User: The target is a phage tail assembly protein from Streptomyces.

Target sequence: MNAVSFDDLMGEANEKYAALPLKTRAGKTVNLRSLAMLPKEGRKTAEVLLKSMNSEGNDDSDDGTDKAEKTIRDFLTVVADDSAAMRAEVKDYPLAVLMILVEKYSGGTQSGEASGSAA

Starting nanobody, numbered sequentially like the target: DVQLVESGGGLVQAGGSLRLSCAASGFNLGLFAAYWGRQAPGKGREWVSGISPLEDDTAYASSVKGRFTISRDNAKNTLYLQMNNLKPEDTALYYCARTMGILPGMEYWGQGTQVTVSS

This is the structural model for those sequences.
Amino acid sequence: MNAVSFDDLMGEANEKYAALPLKTRAGKTVNLRSLAMLPKEGRKTAEVLLKSMNSEGNDDSDDGTDKAEKTIRDFLTVVADDSAAMRAEVKDYPLAVLMILVEKYSGGTQSGEASGSAA
Amino acid sequence: DVQLVESGGGLVQAGGSLRLSCAASGFNLGLFAAYWGRQAPGKGREWVSGISPLEDDTAYASSVKGRFTISRDNAKNTLYLQMNNLKPEDTALYYCARTMGILPGMEYWGQGTQVTVSS
Repeated sequence: MNAVSFDDLMGEANEKYAALPLKTRAGKTVNLRSLAMLPKEGRKTAEVLLKSMNSEGNDDSDDGTDKAEKTIRDFLTVVADDSAAMRAEVKDYPLAVLMILVEKYSGGTQSGEASGSAA
Repeated sequence: DVQLVESGGGLVQAGGSLRLSCAASGFNLGLFAAYWGRQAPGKGREWVSGISPLEDDTAYASSVKGRFTISRDNAKNTLYLQMNNLKPEDTALYYCARTMGILPGMEYWGQGTQVTVSS
């Protein structure tokens, strides 16, 4: 009977829940982590931000759109492994760029290619 | 390539039941609010039921409350709608959607599955 090690488990987790690397304009690489890989406090904050955004969707005002945009920037900052670098990078992103980044994050963090890797 | 593919529709007698499925691919469904909508012939789209990110909260239109149940299986990246005690007025094209607040670029729709309830 062979035991599994923490290193073996972490290796599998890093492959399954891979972070999305983002090269910032300052030249640093910031990793946007899967919720499953966040420390407990960061994960709780990310979950609160996602729920806050859902509540704004019911508001549907222009003020709700601005708040949702801010919530997206905050969410991306919380999932980053360097929150200061990430906040600096995204604070002036146009909405279109934010949406593209969120799309890549949502596909990348679920291992978007996993459907073809069975065996 | 973001996709939402509905299935499980069909012809059913009043009082019967159907279970709709919405398979998501290209993104992690659990990071988004998701909902079922429907469109009856000659009528506009009607919101039917929604579920928050991370499966925390569900909500229902008054016309279906107590009869329909929304759920999500994040392991299968799939949204469900269990429809019981169907009535002729439930006849519609049922579609699933994902959203992140009211940001228009983040909303995606499936093609829908037809539900026809005969009296």

All structures and binding effects here come from computation, not experiment.

What does mutating the nanobody's Met100 to Tyr and Ile102 to Gly do to complex formation?

Reply: Complex formation is predicted to be disfavoured, so the starting design remains the baseline. In CDR3, Met100 rests against target Met53 and Val102, and Ile102 against target Gly57, Asp60, Gly64 and Thr65. The mutant cannot be placed reliably, leaving the cause unclear.

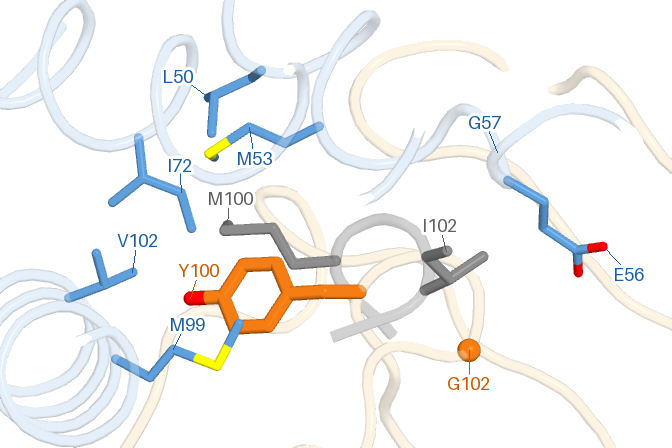
Met100 to Tyr and Ile102 to Gly near target Met53 and Gly57, with old side chains gray, new ones orange and target residues blue. Dashes in these pictures mark polar contacts in a single prediction; some don't hold up in repeat predictions, and the text doesn't count them.

User: Is binding worse or better with Leu31 to Phe and Gly101 to Lys?

Reply: Better, by prediction, and this becomes the baseline. In CDR1, Phe31 keeps leucine's contacts with target Tyr105 and Ser106 and trades Leu35 for Leu50, Phe75 and Val102, suggesting that the ring fills a hydrophobic patch more fully. Where glycine made little contact, Lys101 forms backbone hydrogen bonds with target Met53 and Asn54. The pose shifts, and either mutation could supply the gain.

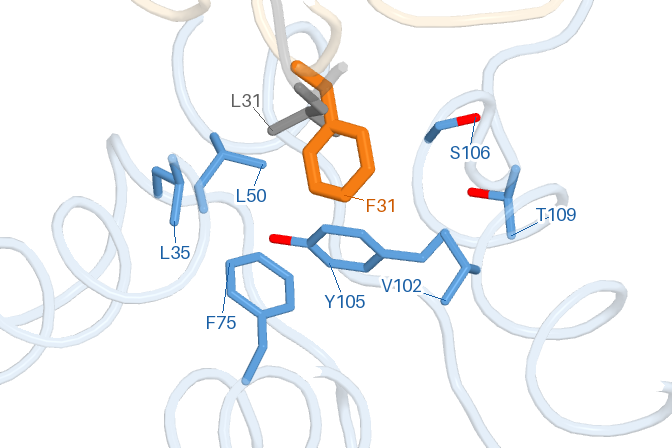
Leu31 to Phe among target Leu50, Phe75 and Tyr105.

User: Can a mutant with Phe27 to Gln and Leu103 to Tyr out-bind the baseline?

Reply: No, it is predicted to fall far short, with no dependable pose. Phe27 only grazes the target, while Leu103 sits against target Ile72. Tyrosine may be too bulky there, but the two effects cannot be separated.

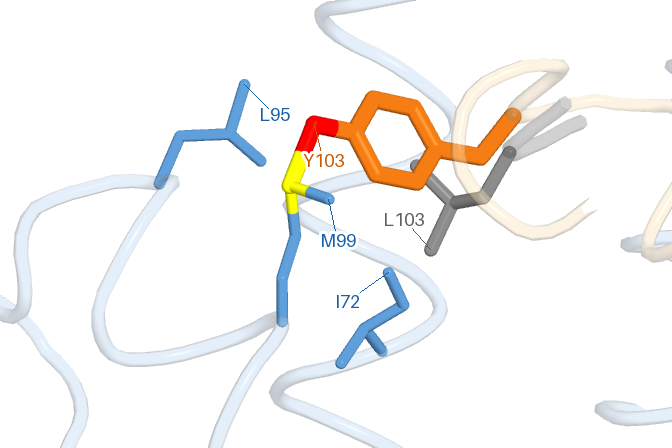
Leu103 to Tyr near target Ile72, Leu95 and Met99.

User: Is binding enhanced by Ile102 to Ala?

Reply: Yes, predicted binding is enhanced, and Ala102 is kept. Both residues touch target Met53 and Ala68 and share a backbone hydrogen bond with that methionine. The contacts do not explain the gain, though a smaller side chain may fit with less strain.

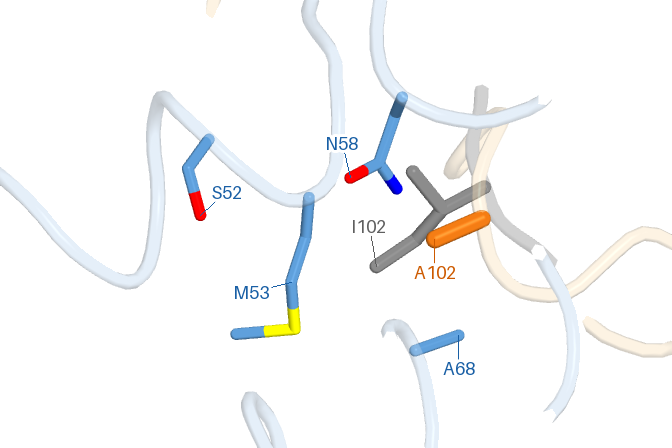
Ile102 to Ala beside target Met53 and Ala68.

User: How do Glu55 to Asp and Met106 to Tyr affect complex formation?

Reply: It is predicted to be disfavoured, so neither is kept. Asp55 in CDR2 gains a salt bridge to target Lys51. Tyr106 keeps target Met99 but exchanges Val102 and Glu103 for Leu95 and Ala96. As the pose shifts, binder Phe31 loses target Phe75 and Val102, which may outweigh the gains.

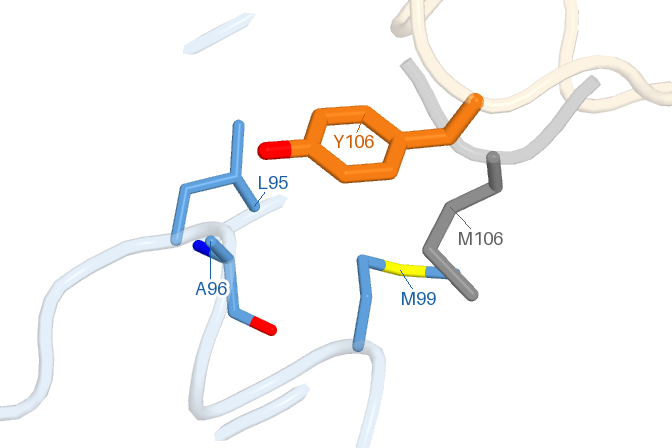
Met106 to Tyr near target Leu95, Ala96 and Met99, with the old binder overlaid on the new pose.

User: Is binding worse or better with Asn28 to His?

Reply: Neither; predicted binding is about the same, and the baseline stays. Histidine preserves the backbone hydrogen bond to target Ser106 and adds contact with Gln110, without evident benefit.

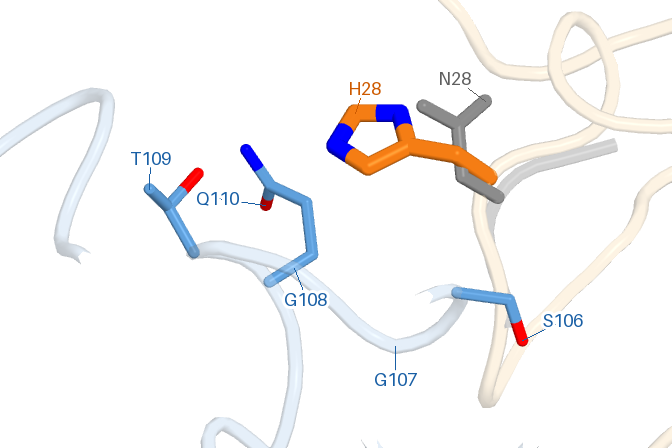
Asn28 to His near target Ser106 and Gln110.

User: Can Asn28 to His with Met100 to Tyr beat the baseline?

Reply: No, modelled binding is far weaker, and no trustworthy pose emerges. Since His28 alone is neutral, suspicion falls on the tyrosine, or the pairing. A rigid ring may fit poorly in this baseline where flexible Met100 meets target Met53.

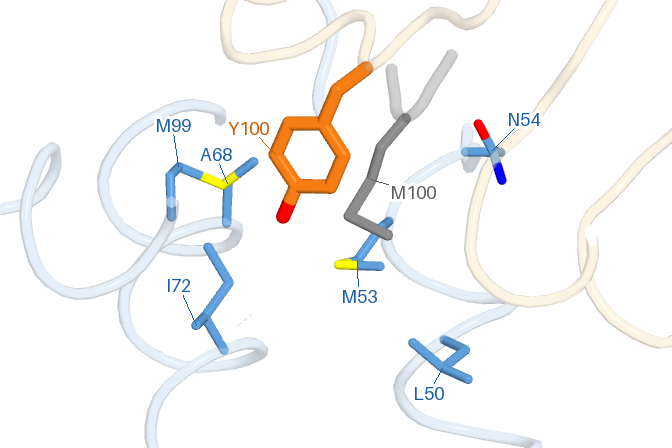
Met100 to Tyr near target Met53, Ile72 and Met99.

User: Is binding enhanced by combining Asn28 to His, Ala33 to Gln, Ser52 to Ala and Met106 to Tyr?

Reply: Yes, it is predicted to be enhanced, and all four carry forward. In a shifted pose, His28 lies against target Ser106, and Gln33 replaces alanine's packing on target Asn54 with a backbone hydrogen bond. Tyr106 leaves target Val102 and Glu103 to cover hydrophobic Leu95 alongside Met99. Binder position 52 has no consistent contact either way. No single mutation can be credited.

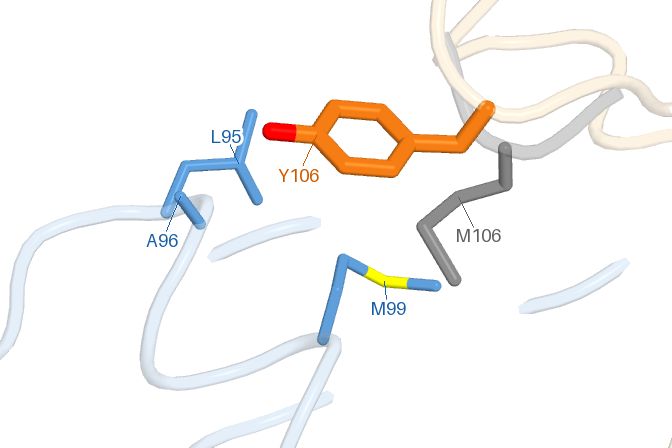
Met106 to Tyr by target Leu95 and Met99, with the old binder superposed on the new pose.

User: Predict how Gly26 to Glu, Phe27 to Val, Leu54 to Ile and Leu103 to Arg affect complex formation.

Reply: It is expected to be disfavoured. Binder positions 26 and 27 stay near target Glu103, but Ile54 loses target Glu47 and Lys51, keeping only Leu50. Arg103 loses target Ala68 and puts a charge beside nonpolar Leu95, a plausible penalty.

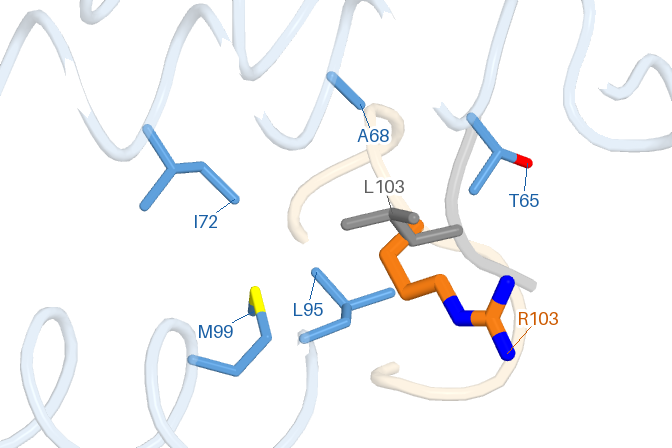
Leu103 to Arg near target Ala68, Ile72 and Leu95.

User: Is binding worse or better with Met100 to Tyr alone?

Reply: Neither, by prediction, so Met100 stays. Tyrosine retains target Met53 and also reaches Met99. This baseline's altered pose may accommodate the ring without profiting from it.

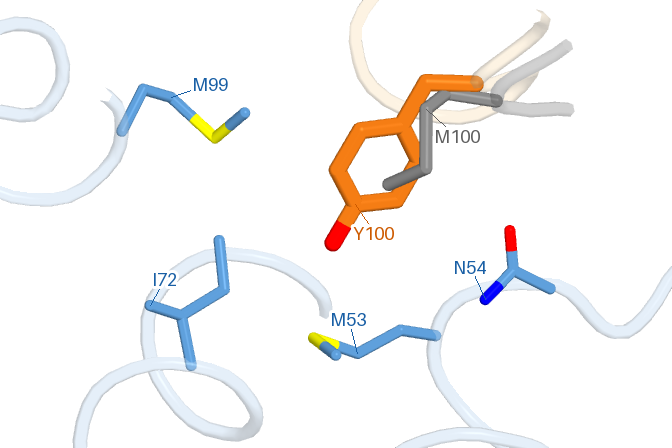
Met100 to Tyr beside target Met53 and Met99.

User: Can a mutant with Gly30 to Leu and Glu55 to Asp out-bind the baseline?

Reply: Yes, it is predicted to, and it becomes the baseline. Leu30 reaches target Gln110, where glycine had no stable contact. Glu55 only skimmed target Lys51, whereas the shorter Asp55 forms a salt bridge with it. That bridge also appears in an earlier losing mutant, so it does not guarantee a gain.

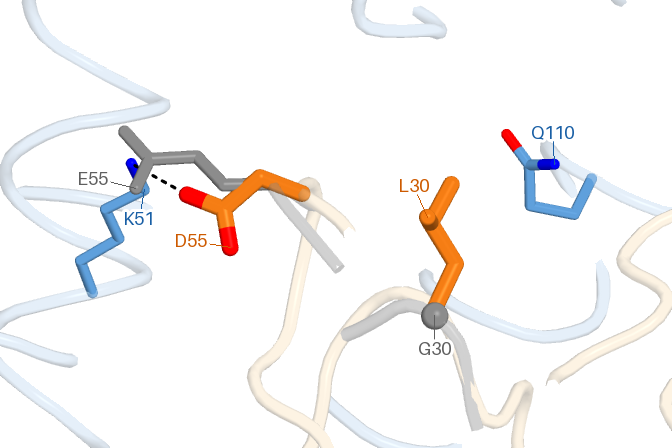
Glu55 to Asp and Gly30 to Leu with target Lys51 and Gln110.

User: Is binding enhanced by His28 to Ser?

Reply: No, predicted binding is diminished. Serine keeps the backbone hydrogen bond to target Ser106, but both it and binder Phe31 lose target Gln110. The larger histidine probably helps cover this end of the helix.

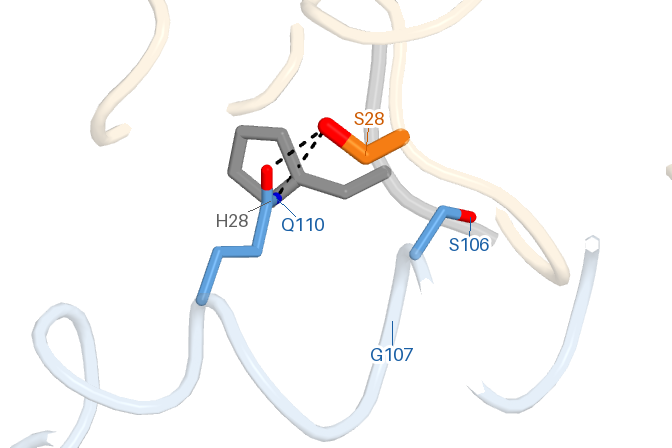
His28 to Ser near target Ser106 and Gln110.

User: What happens to complex formation with His28 to Asn, Phe31 to Leu, Met100 to Phe and Tyr106 to Met?

Reply: It is predicted to be strongly disfavoured. The pose moves, Asn28 loses the hydrogen bond to target Ser106, and Leu31 holds only target Leu35 and Leu50. Phe100 swaps target Met99 for Leu50 and Met53, while Met106 gives up target Leu95 and Ala96. Reduced CDR1 packing is a likely contributor.

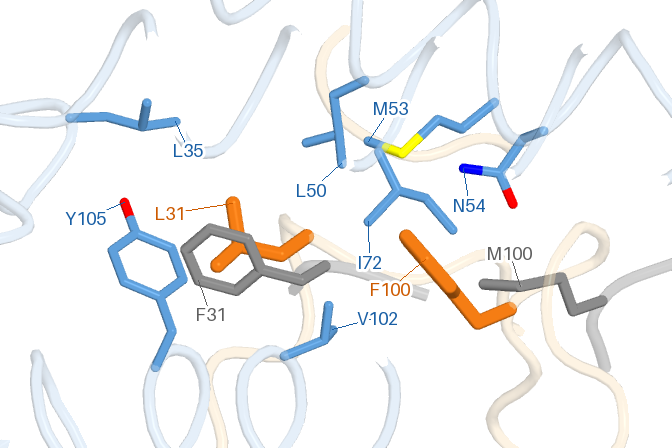
Phe31 to Leu and Met100 to Phe near target Leu35, Leu50 and Met53.

User: Is binding worse or better with Gln33 to Ser?

Reply: Neither; computed binding is essentially unchanged, and Gln33 stays. Serine loses the backbone hydrogen bond to target Asn54, suggesting that this bond contributes little.

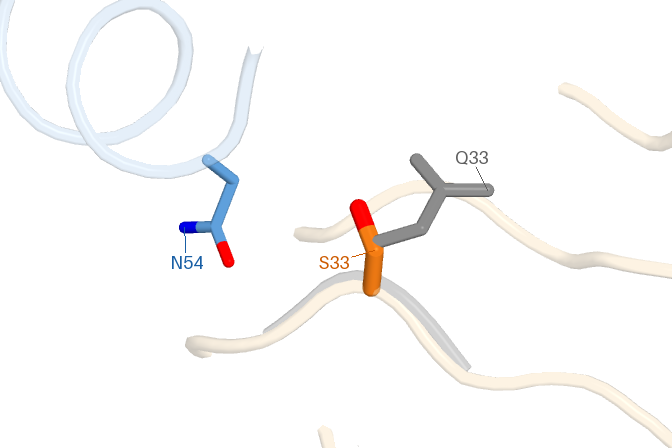
Gln33 to Ser beside target Asn54.

User: Can Phe32 to Tyr, Asp55 to Tyr, Arg98 to Met and Tyr106 to Phe together beat the baseline?

Reply: No, predicted binding falls far short. The mutations remove the charges pairing Asp55 with target Lys51 and Arg98 with target Glu103. They also alter the lightly engaged Phe32 and the ring against target Leu95. Lost salt bridges are a reasonable guess, but there is no reliable pose to check.

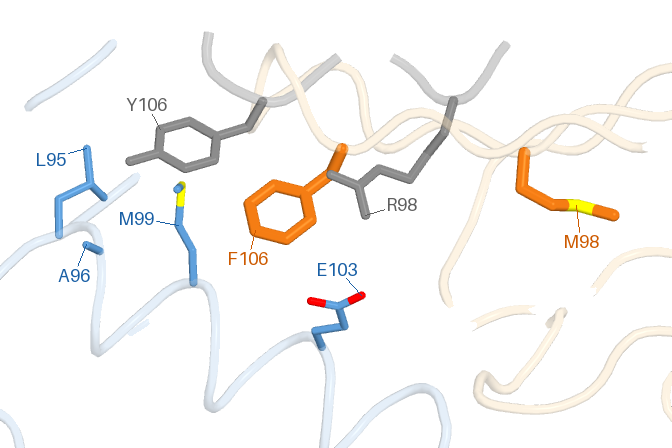
Tyr106 to Phe and Arg98 to Met near target Leu95, Met99 and Glu103.

User: Is binding enhanced by His28 to Ser with Met100 to Tyr?

Reply: No, it is predicted to be greatly diminished. Tyr100 adds target Met53 to its Met99 contact, but Ser28 loses target Gln110 and binder Phe27 loses target Glu103. The drop exceeds that for Ser28 alone, so tyrosine seems costly in this setting.

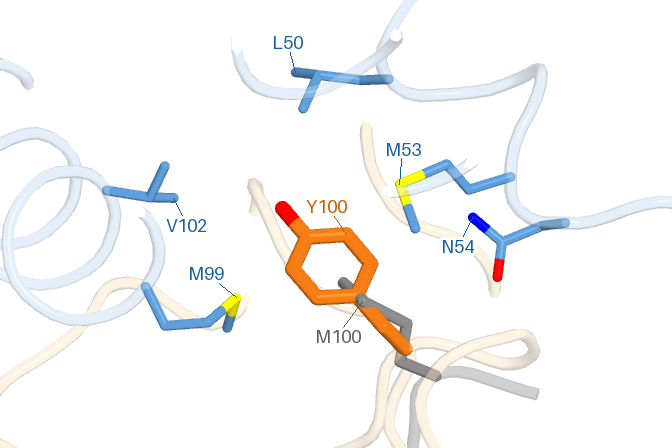
Met100 to Tyr among target Met53, Met99 and Val102.

User: Predict the effect of His28 to Asn and Thr99 to Gly on complex formation.

Reply: It is expected to be disfavoured. Target Gln110 again loses binder positions 28 and 31, echoing the serine mutant. Binder position 99 hardly contacts target Asn54 either way, though glycine could loosen CDR3.

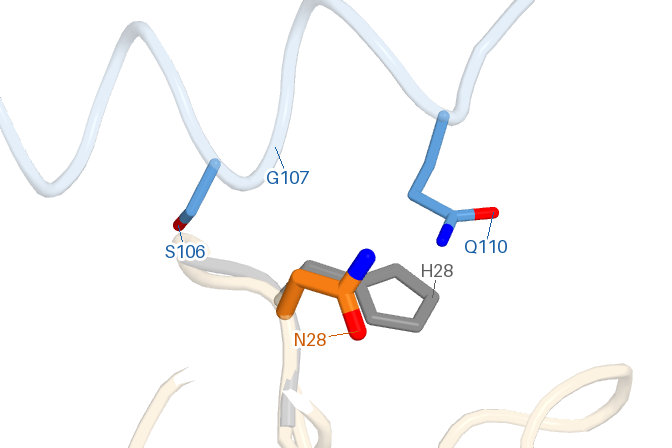
His28 to Asn near target Ser106 and Gln110.

User: Is binding worse or better with Gly26 to Ala, Leu30 to Trp, Leu54 to Phe and Tyr106 to Phe?

Reply: Far worse, by prediction. Trp30 leaves target Gln110 and Phe54 leaves target Lys51, and both meet target Leu35. They may crowd binder Phe31, which loses target Leu35, Gln110 and its hydrogen bond to Asn54. Ala26 and Phe106 keep their predecessors' contacts.

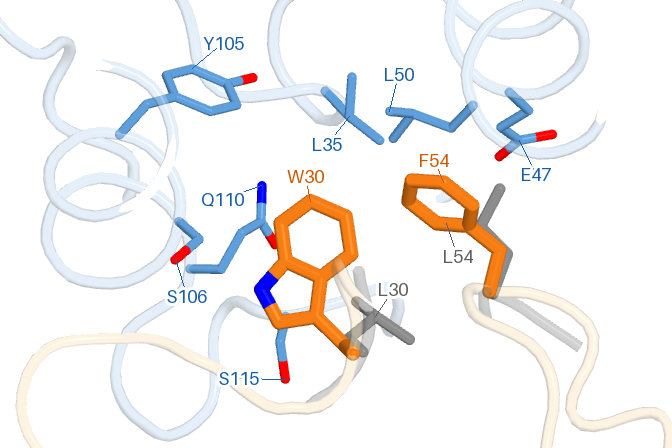
Leu54 to Phe and Leu30 to Trp around target Leu35, Leu50 and Gln110.

User: Which design is best overall, and what does this target want?

Reply: The baseline that gained Leu30 and Asp55 is best: DVQLVESGGGLVQAGGSLRLSCAASGFHLLFFQAYWGRQAPGKGREWVSGIAPLDDDTAYASSVKGRFTISRDNAKNTLYLQMNNLKPEDTALYYCARTMKALPGYEYWGQGTQVTVSS

It also carries His28, Phe31, Gln33, Ala52, Lys101, Ala102 and Tyr106. Its predicted binding is far better than the start's, with moderate confidence in the interface.

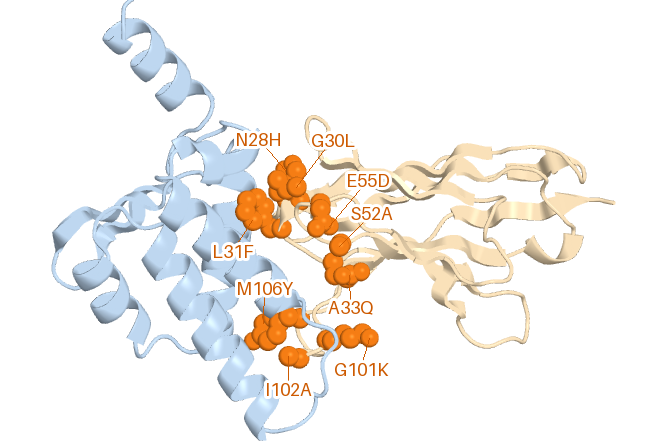
The final complex, with the target pale blue, the binder pale orange and side chains that differ from the start as orange spheres.

The predictions favour hydrophobic packing across the target's helices: aromatic Phe31 against target Leu35, Leu50, Phe75 and Tyr105, Tyr106 against target Leu95, Ala96 and Met99, and leucines at binder positions 54 and 103. His28 and Leu30 cover target Gln110, while acidic Asp55 and basic Arg98 pair with target Lys51 and Glu103. Single mutations support a small residue at binder position 102 and, in the final setting, histidine at 28; the other preferences rest on combined changes.

The predictions argue against bulky rings at binder positions 30 and 54 together, arginine or tyrosine at 103, and removing both salt bridges. An aromatic at binder position 100 is neutral at best, so flexible methionine is the safer choice.